# Design review: a helical minibinder on GreA

The binder covered a broad, mixed surface of transcription elongation factor GreA from Bacillota. At one side, acidic side chains surrounded a phenylalanine. Nonpolar strand residues and two prolines lay across the middle, and serine-rich loops formed the other side. The binder, a 71-residue design with three helices, made most of its contacts through helix 3.

Target sequence: MEKTIPLTQQKYDELTQKLRYLETVKRTEVSEAIKAAKEFGDLSENAEYSAAKDAQEKLEIEIAKLSEILAKAYPIDVSLLNNKTVAVGNYVTVLDMEFNEEIKYQIVSSYEASSSENKISDQSPIGKALIGRSKGEVVISKTPGGSLQFKILDISK

Starting binder: DVEEAIEEDEDLTLEEKIEIVEALLEEAARRFDAARKSGKSKDTIRIYRRAYYALLDYLYALRDQEEAERQ

This is the structural model for those sequences.
């Protein structure tokens, strides 16, 4: 299987642990809920049985999606980041030139993006414009609401 | 936090999340544009700007995930 989803080591471990929890603890809980619901009467009119089966279906969909992500994922090796050009995993300090304000982003995959933590996807307009660029470059990101202009002040890991 | 509230809602599909965020982004773009044109303080404009950037980044992260699910 080709590994195409870079994740920080922390996120990779978090998702791995979540998958184990879903496959073990949650599967057992749902199976026991179905068994308990069967013991109370006619299955064709049993709302508790229907709800338990729905929960089982949702759980197996979640497990399949997370399993597929982890099959394609790999933890980023921070030691291989060179800090000369922006890559996924780098921290990038930019100057928002219209507003003369510095912002420090981390470039991550979409699965790890978080605006509250200033983690932006390498596929977003801002992240995409930064990938492959070097310190000192002025970058233009075209968005539906207009063009944004950033200057790269620093690249770190 | 809008992103956190949307992600905590276990009943939303990815397509539904995208539709909600598209609507929020359109409103945020209007508010940001109005604020910078109306002479609001720099601190007030920053609030609207940060909201716009956050929703923009979130929308494209969701779209990337949607594209991957179609593969």
């Amino acid at each position: 299987m080709e590994k195409t989803i870079p994740l920080t080591q922390q996120k990779y471990d978090e998702l791995t642990q979540k998958l184990r929890y879903l496959e073990t603890v949650k599967r057992t809980e749902v199976s026991e809920a179905i068994k308990a619901a069967k013991e109370f009467g006619d299955l064709s009119e049993n709302a508790e049985y229907s709800a338990a089966k729905d929960a089982q279906e949702k759980l197996e969909i979640e497990i399949a999606k997370l399993s597929e992500i982890l099959a394609k994922a790999y933890p980023i090796d921070v030691s291989l980041l060179n800090n000369k050009t922006v890559a996924v995993g780098n921290y990038v300090t930019v100057l928002d030139m219209e507003f003369n304000e510095e912002i420090k982003y981390q470039i991550v995959s979409s699965y790890e993006a978080s605006s509250s933590e200033n983690k932006i996807s390498d596929q977003s307009p801002i992240g995409k414009a930064l990938i492959g660029r070097s310190k000192g470059e002025v970058v233009i990101s075209k968005t539906p609401g207009g063009s944004l202009q950033f200057k790269i002040l620093d690249i770190s890991k | 936090d809008v992103e956190e509230a949307i992600e905590e809602d276990e009943d939303l599909t990815l397509e539904e999340k995208i539709e909600i965020v598209e609507a929020l982004l359109e409103e945020a773009a209007r508010r940001f544009d109005a604020a910078r044109k109306s002479g609001k303080s720099k601190d007030t404009i920053r609030i609207y700007r940060r909201a716009y950037y956050a929703l923009l980044d979130y929308l494209y992260a969701l779209r990337d995930q949607e594209e991957a699910e179609r593969q």

Every structure and outcome here was computed, and none was measured in an experiment. Each trial mutated the incumbent, the best design up to that point, and was compared with it. Mutations were always in the binder. Residues numbered above 71 belong to the target, and lower numbers belong to the binder unless stated otherwise.

## Helix 3 and the acidic patch

Trial 1 combined p.Arg36Pro, p.Arg49Met and p.Leu56Met. Arg36, in helix 2, had formed a salt bridge with Glu98. In helix 3, Arg49 had paired with Asp96 and Glu101 while resting on Phe99, and Leu56 had lain against Pro125 and Thr143. Predicted affinity after these mutations was sharply reduced. Met49 kept Phe99 and Met56 added Pro144, but the salt bridges from positions 36 and 49 were gone. Their loss, or proline's disruption of a helix, could have been responsible.

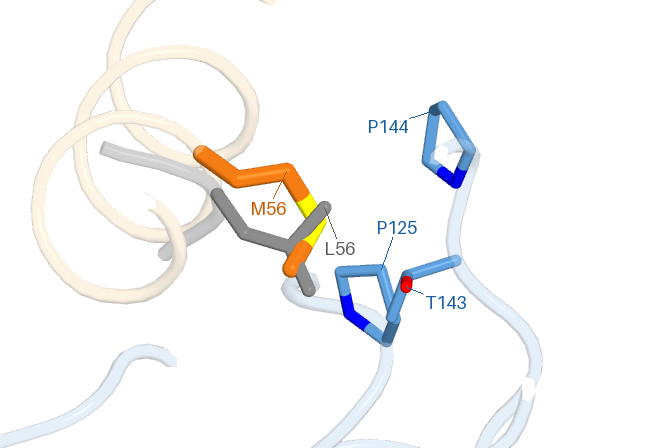
The p.Leu56Met site beside Pro125, Thr143 and Pro144, with the old side chain in gray, the new one in orange and target residues in blue. In every panel, a dashed line is a polar contact in that particular model; some don't hold up in repeat predictions, and the text doesn't count them.

Trial 2 introduced p.Asp11Asn, p.Ile45Leu and p.Tyr60Glu. Asp11, in a loop, had grazed the target's Lys58. On helix 3, Ile45 had met Phe99, and Tyr60 had covered Ser124 and Pro125. Grafting these onto the incumbent greatly loosened its modelled grip. Asn11 held no lasting contact, Leu45 only brushed Phe99, and Glu60 scarcely reached Gln123 and Pro125. Replacing a ring that lay on proline with a carboxylate was a plausible cost, though all three positions lost contact.

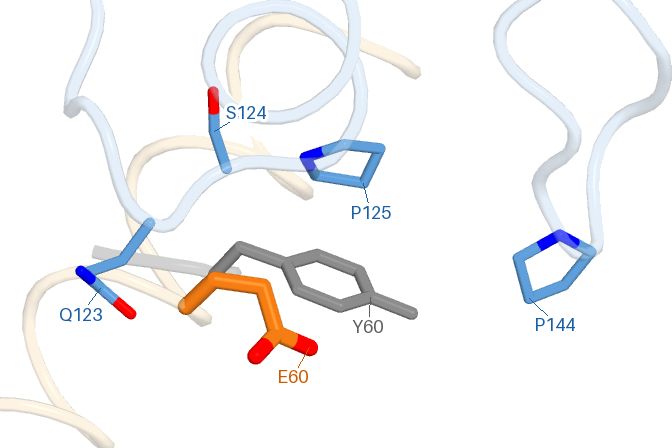
The p.Tyr60Glu site with Gln123, Ser124, Pro125 and Pro144.

Trial 3 made p.Arg49Tyr alone, replacing the arginine that bridged Asp96 and Glu101 and touched Phe99. With this mutation, the binder was expected to bind more tightly, and it became the incumbent. Tyr49 hydrogen-bonded to Asp96 and nestled against Asp96, Phe99 and Leu148. Nearby, Lys42 and Arg46 gained contact with Phe99, while Phe32 left it and Arg36 let go of Glu98. Tyrosine probably suited this mixed site because its ring could cover nonpolar surface while its hydroxyl served the aspartate.

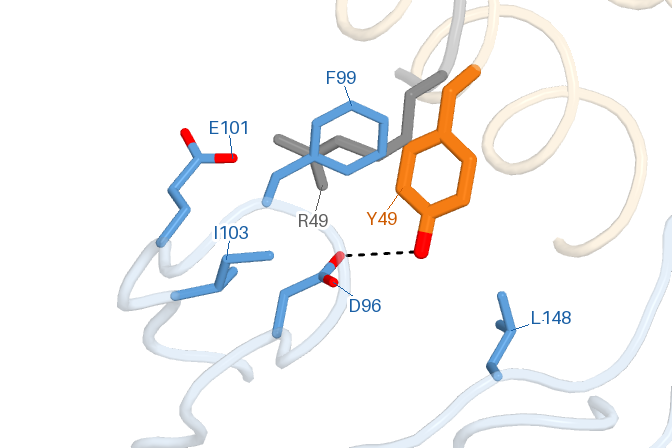
The p.Arg49Tyr site among Asp96, Phe99, Glu101, Ile103 and Leu148.

## The middle of helix 3

Trial 4 combined p.Arg46Met, p.Tyr53Glu and p.Leu56Tyr. In the incumbent, Arg46 had touched Phe99 and paired with Glu101, Tyr53 had hydrogen-bonded to Thr143 and lain against it and Leu148, and Leu56 had met Pro144. Computed affinity fell steeply. The variant had no reliable placement on the target, so its contacts could not be read. A lost salt bridge, a charge beside Leu148 and extra bulk at position 56 were all possible causes.

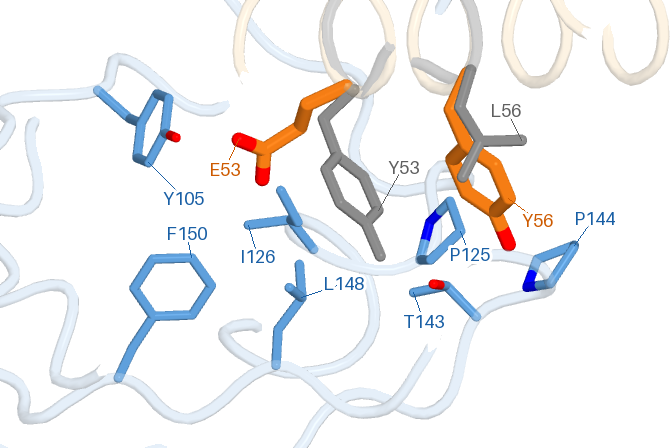
The p.Tyr53Glu and p.Leu56Tyr sites, overlaid on the earlier design's pose, near Pro125, Thr143, Pro144 and Leu148.

Trial 5 tried p.Tyr49His, p.Leu56Phe and p.Asp57Asn, at positions that had engaged the Asp96 patch, Pro144 and Ser124, respectively. Adding them left the incumbent's predicted grip far looser. Again, the binder could not be placed with confidence. Histidine may have been too short to stand in for tyrosine, or phenylalanine too bulky for the leucine site, but the effects were inseparable.

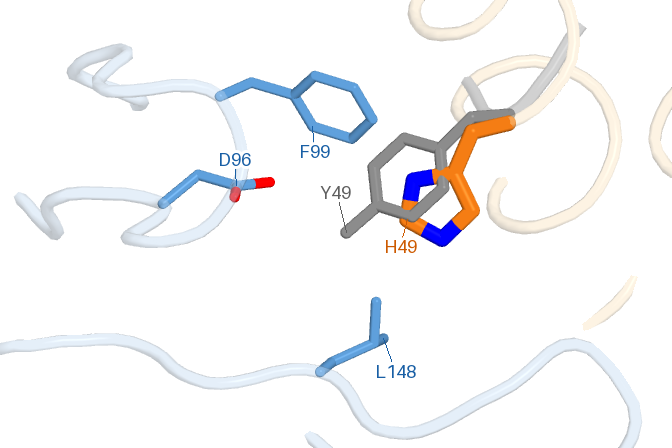
The p.Tyr49His site with Asp96, Phe99 and Leu148.

## The flanks and the Ser124 loop

Trial 6 brought together p.Phe32Trp, p.Lys42Arg and p.Asp64Ala. Phe32, in helix 2, had skimmed Gly145. Lys42, early in helix 3, had touched Phe99 and hydrogen-bonded to the Glu98 backbone. Asp64, late in that helix, had hydrogen-bonded to Ser110 and contacted both it and Gln123. The resulting binder was expected to bind more tightly, and all three mutations were carried forward. Trp32 settled on Gly145, Arg42 kept Phe99, Ala64 kept Gln123, and Asp11 gained a salt bridge with the target's Lys58. A larger ring over glycine's exposed backbone may have helped, as may shedding a carboxylate that is costly to desolvate, but no mutation could be credited individually.

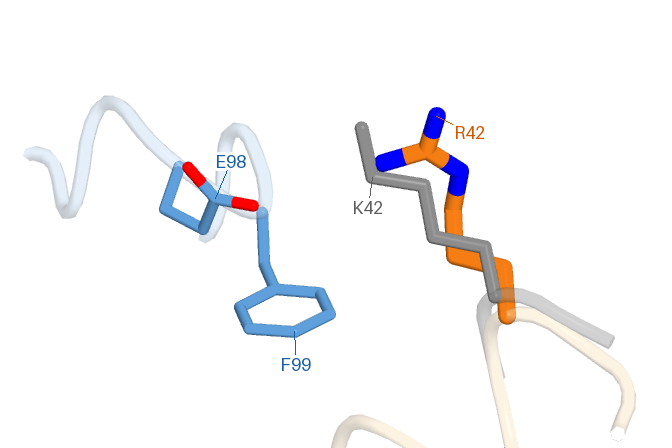
The p.Lys42Arg site beside Glu98 and Phe99.

Trial 7 applied p.Asp11Gln, p.Tyr60Val and p.Gln65Thr. Asp11 had paired with the target's Lys58, and Tyr60 had covered Ser124 and Pro125. Gln65, near the end of helix 3, had bonded to the Ser110 backbone and lain along Ser110 and Tyr111. Affinity afterwards was predicted to be much reduced. Gln11 lost the salt bridge, Val60 met Gln123 and Ser124 but not Pro125, and Thr65 hardly reached Tyr111. Lost charge and reach offered an explanation, and both new helix residues were β-branched, a shape that helices accommodate poorly.

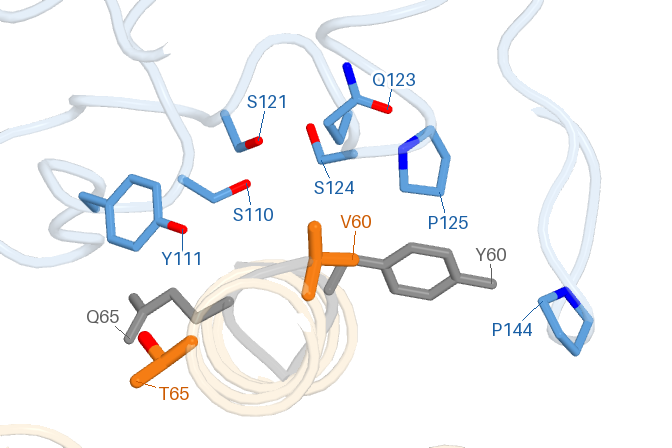
The p.Tyr60Val and p.Gln65Thr sites with Ser110, Tyr111, Gln123, Ser124 and Pro125.

Trial 8 tested p.Asp57Phe, in the middle of helix 3, where the aspartate had rested against Ser124. Grafting it onto the incumbent loosened the modelled grip. Phe57 reached a nonpolar cluster of Tyr105, Ile126, Leu148 and Phe150, but the binder shifted. Tyr49 lost Leu148, Glu3 lost its bond to the Ser115 backbone, and Asp11 parted from the target's Lys58. Accommodating the ring apparently cost more elsewhere than it gained locally.

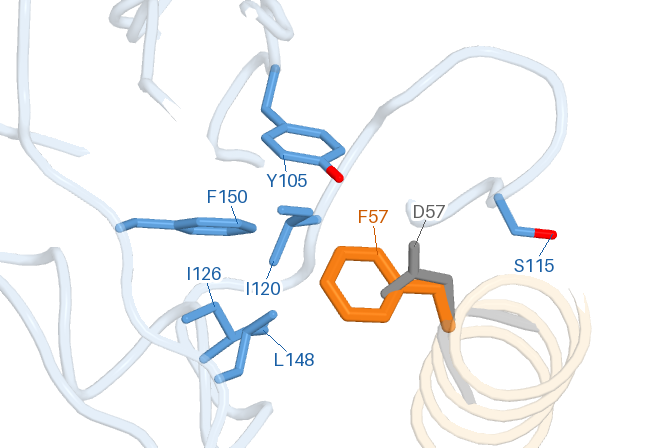
The p.Asp57Phe site, with the earlier binder overlaid on the new pose, among Tyr105, Ile126, Leu148 and Phe150.

## The rim and the Ser110 loop

Trial 9 made p.Arg36Lys in helix 2, where the arginine no longer held a persistent target contact. With lysine there, the binder was expected to bind about as tightly, and the incumbent stayed. Lys36 was equally unengaged, as might be expected of a like-charged swap outside the interface.

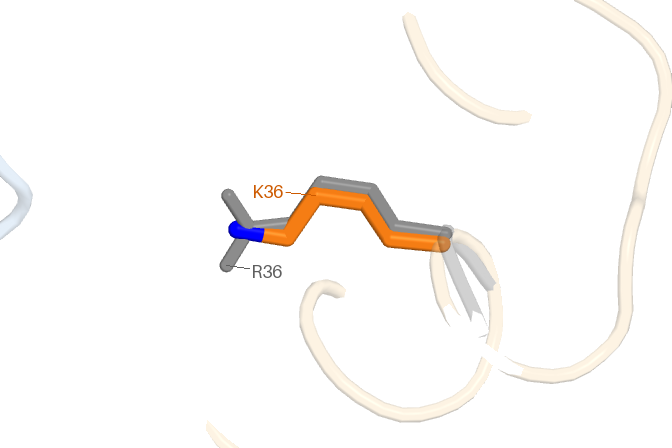
The p.Arg36Lys site, with no target residue near enough to be drawn.

Trial 10 placed p.Ala68Asp at the end of helix 3, where alanine had just brushed Lys72 and Tyr111. Predicted affinity was essentially unchanged, and the mutation was not kept. Asp68 lay against Tyr111 and hydrogen-bonded to it. At the rim, such a bond probably did little more than replace one with water.

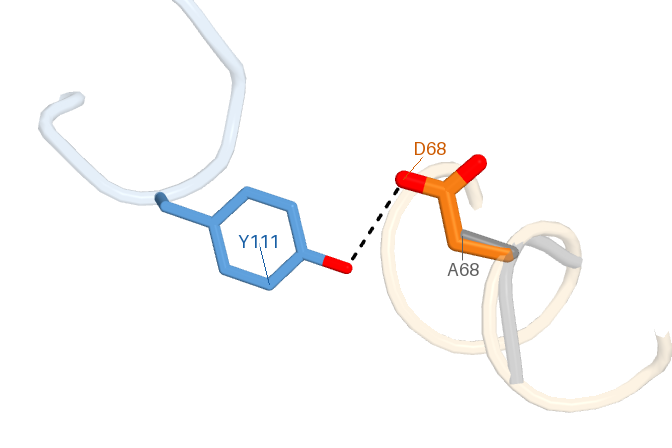
The p.Ala68Asp site beside Tyr111.

Trial 11 combined p.Ile45Leu, p.Ala54Leu and p.Leu56Phe along helix 3. Ile45 had touched Phe99, the backbone of Ala54 had hydrogen-bonded to Ser115, and Leu56 had met Pro144. Together they greatly weakened the computed grip. Leu45 retained Phe99 and Phe56 spread over Pro125, Thr143 and Pro144, but Leu54 lost the backbone bond and merely grazed Tyr105, Ser115 and Asn118. Glu3 and Asp11 also lost polar contacts, suggesting that added bulk had disturbed the binder's seating.

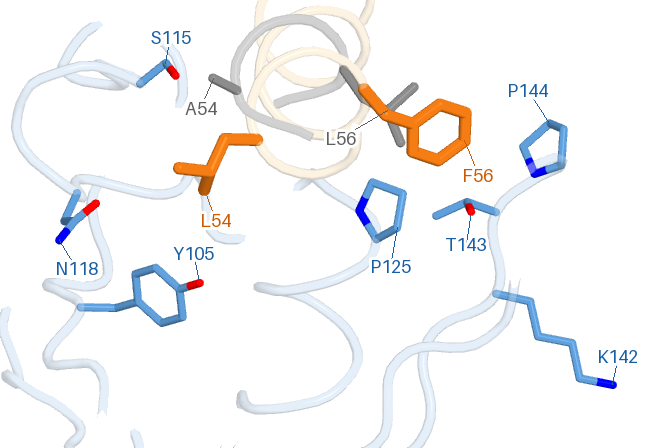
The p.Leu56Phe and p.Ala54Leu sites with Tyr105, Ser115, Asn118, Pro125, Thr143 and Pro144.

Trial 12 made p.Ala61Leu alone, where a methyl group on helix 3 had sat against Ser110. With this mutation, the binder was expected to bind far less tightly. No dependable bound arrangement emerged. The simplest inference was that the helix passed too close to the loop to leave room for leucine.

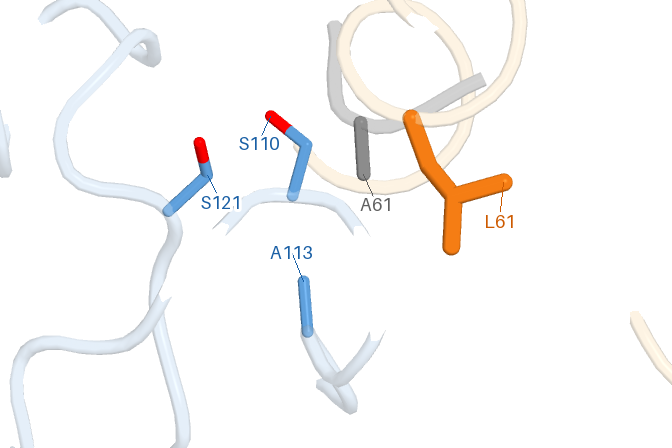
The p.Ala61Leu site with Ser110, Ala113 and Ser121.

Trial 13 introduced p.Glu3Ile, p.Tyr49Gln and p.Ala64Gly. Glu3, in helix 1, had hydrogen-bonded to the side chain and backbone of Ser115. Tyr49 had engaged Asp96, Phe99 and Leu148, and Ala64 had touched Gln123. Modelled affinity dropped substantially. Ile3 could not make the Ser115 bonds, and Gly64 kept only glancing contacts. Gln49 still touched Phe99 and Leu148 but bonded to Glu98 instead of Asp96. Any of these changes, or glycine's loosening of the helix, might have contributed.

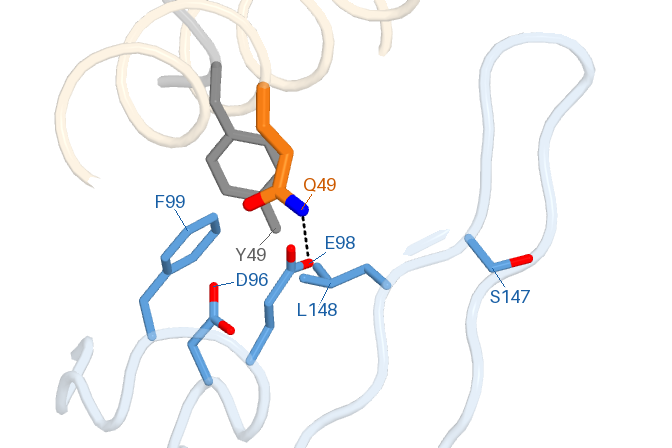
The p.Tyr49Gln site with Asp96, Glu98, Phe99 and Leu148.

## The Asp96 patch, the proline contact and the N-terminal region

Trial 14 made p.Tyr49Arg, restoring the starting residue where tyrosine had bonded to Asp96 and lain on Phe99 and Leu148. Grafting it back greatly loosened the predicted grip. Arg49 formed salt bridges with Asp96 and Glu98 and touched Phe99, but missed Leu148. Alongside trial 3, this suggested that a well-seated ring with a hydrogen bond was worth more here than charge pairing.

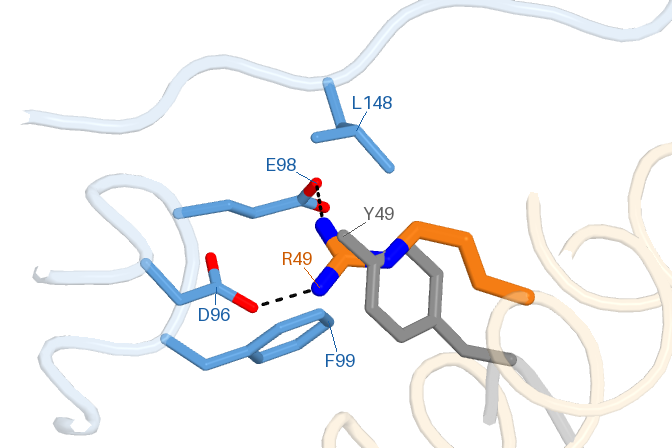
The p.Tyr49Arg site among Asp96, Glu98, Phe99 and Leu148.

Trial 15 tested p.Ala5Glu at a helix 1 position with no sustained target contact. The variant was expected to bind about as tightly, and the incumbent was retained. Glu5 also stayed clear of the target, presumably in solvent. Asp1 gained a hydrogen bond to Ser116 and Glu3 rested against Ser115, without evident benefit.

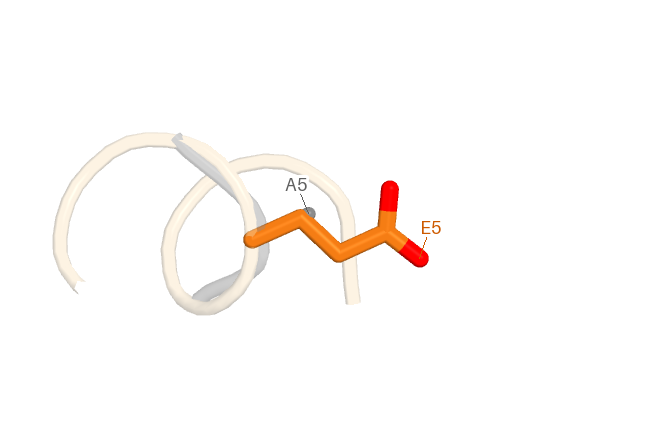
The p.Ala5Glu site, with no target residue close enough to appear.

Trial 16 made p.Leu56Asn alone, at the helix 3 contact with Pro144. Predicted affinity was greatly reduced. Asn56 lost Pro144 and only skimmed Pro125 and Thr143, and new hydrogen bonds from Tyr52 and Tyr53 did not compensate. A short, polar amide was probably a poor partner for proline rings. Greasiness alone offered no guarantee, since the methionine and aromatic variants had also lost, although always with other mutations.

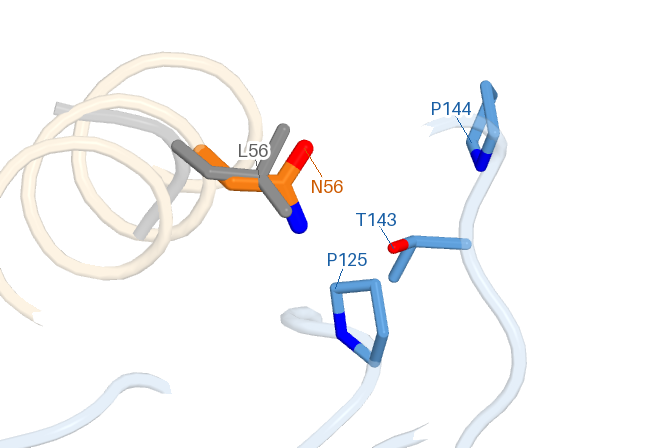
The p.Leu56Asn site with Pro125, Thr143 and Pro144.

Trial 17 made p.Glu10Asp in the loop after helix 1, where glutamate had no regular target partner. This left the computed grip about the same, and the mutation was not adopted. Asp10 found no partner either, so shortening the side chain probably changed little.

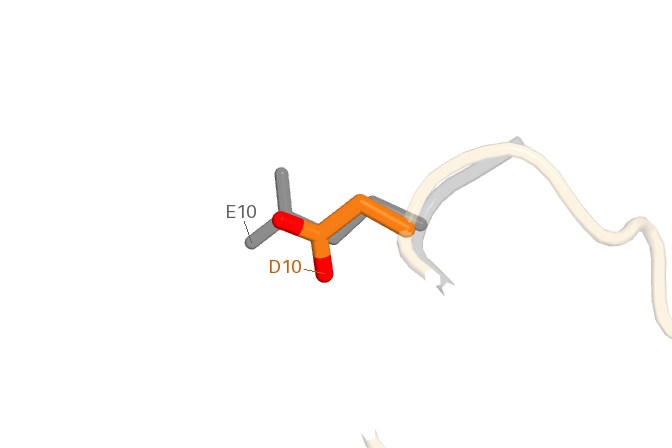
The p.Glu10Asp site, with no target residue within drawing range.

## The interface as a whole

The best design came from trial 6 and carried p.Phe32Trp, p.Lys42Arg, p.Arg49Tyr and p.Asp64Ala. Its interface was modelled with confidence, and it was predicted to bind far better than the starting design.

Final binder: DVEEAIEEDEDLTLEEKIEIVEALLEEAARRWDAARKSGKSRDTIRIYYRAYYALLDYLYALRAQEEAERQ

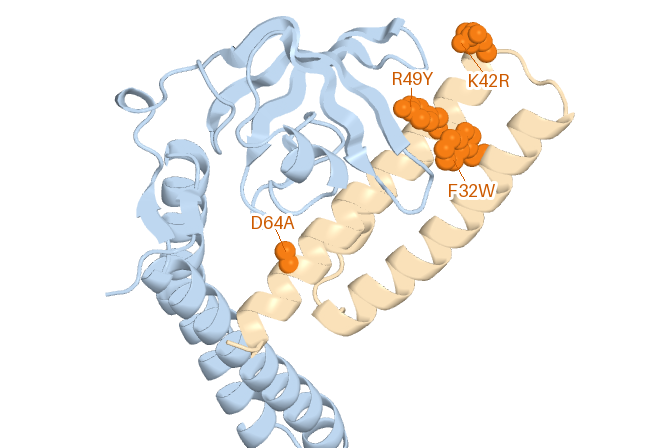
The whole final complex, with the target in pale blue, the binder in pale orange and side chains that differ from the start as orange spheres.

The predictions favored a closely seated helix 3. Single mutations gave the firmest guidance: tyrosine over arginine at position 49, spanning Asp96, Phe99 and Leu148; leucine over asparagine at 56, against Pro144; alanine over leucine at 61, against Ser110; and aspartate over phenylalanine at 57, beside Ser124.

The remaining preferences rested on grouped mutations or modelled contacts alone. They favored aromatic side chains at 32 and 52 over Gly145, at 53 against Thr143 and Leu148, and at 60 over Pro125, with small residues at 54 and 64. Arg42, Ile45 and Arg46 covered Phe99, while Arg46 and Arg50 supplied positive charge to the acidic patch. At the edges, Glu3 and Gln65 provided hydrogen bonds to the Ser110–Ser115 loop, and Asp11 paired with the target's Lys58.

The substitutions tried at 5, 10, 36 and 68 made little predicted difference. The computed results argued against adding bulk where the helix ran close to the target, putting polar groups on the proline surface, and giving up the ring at position 49 for salt bridges.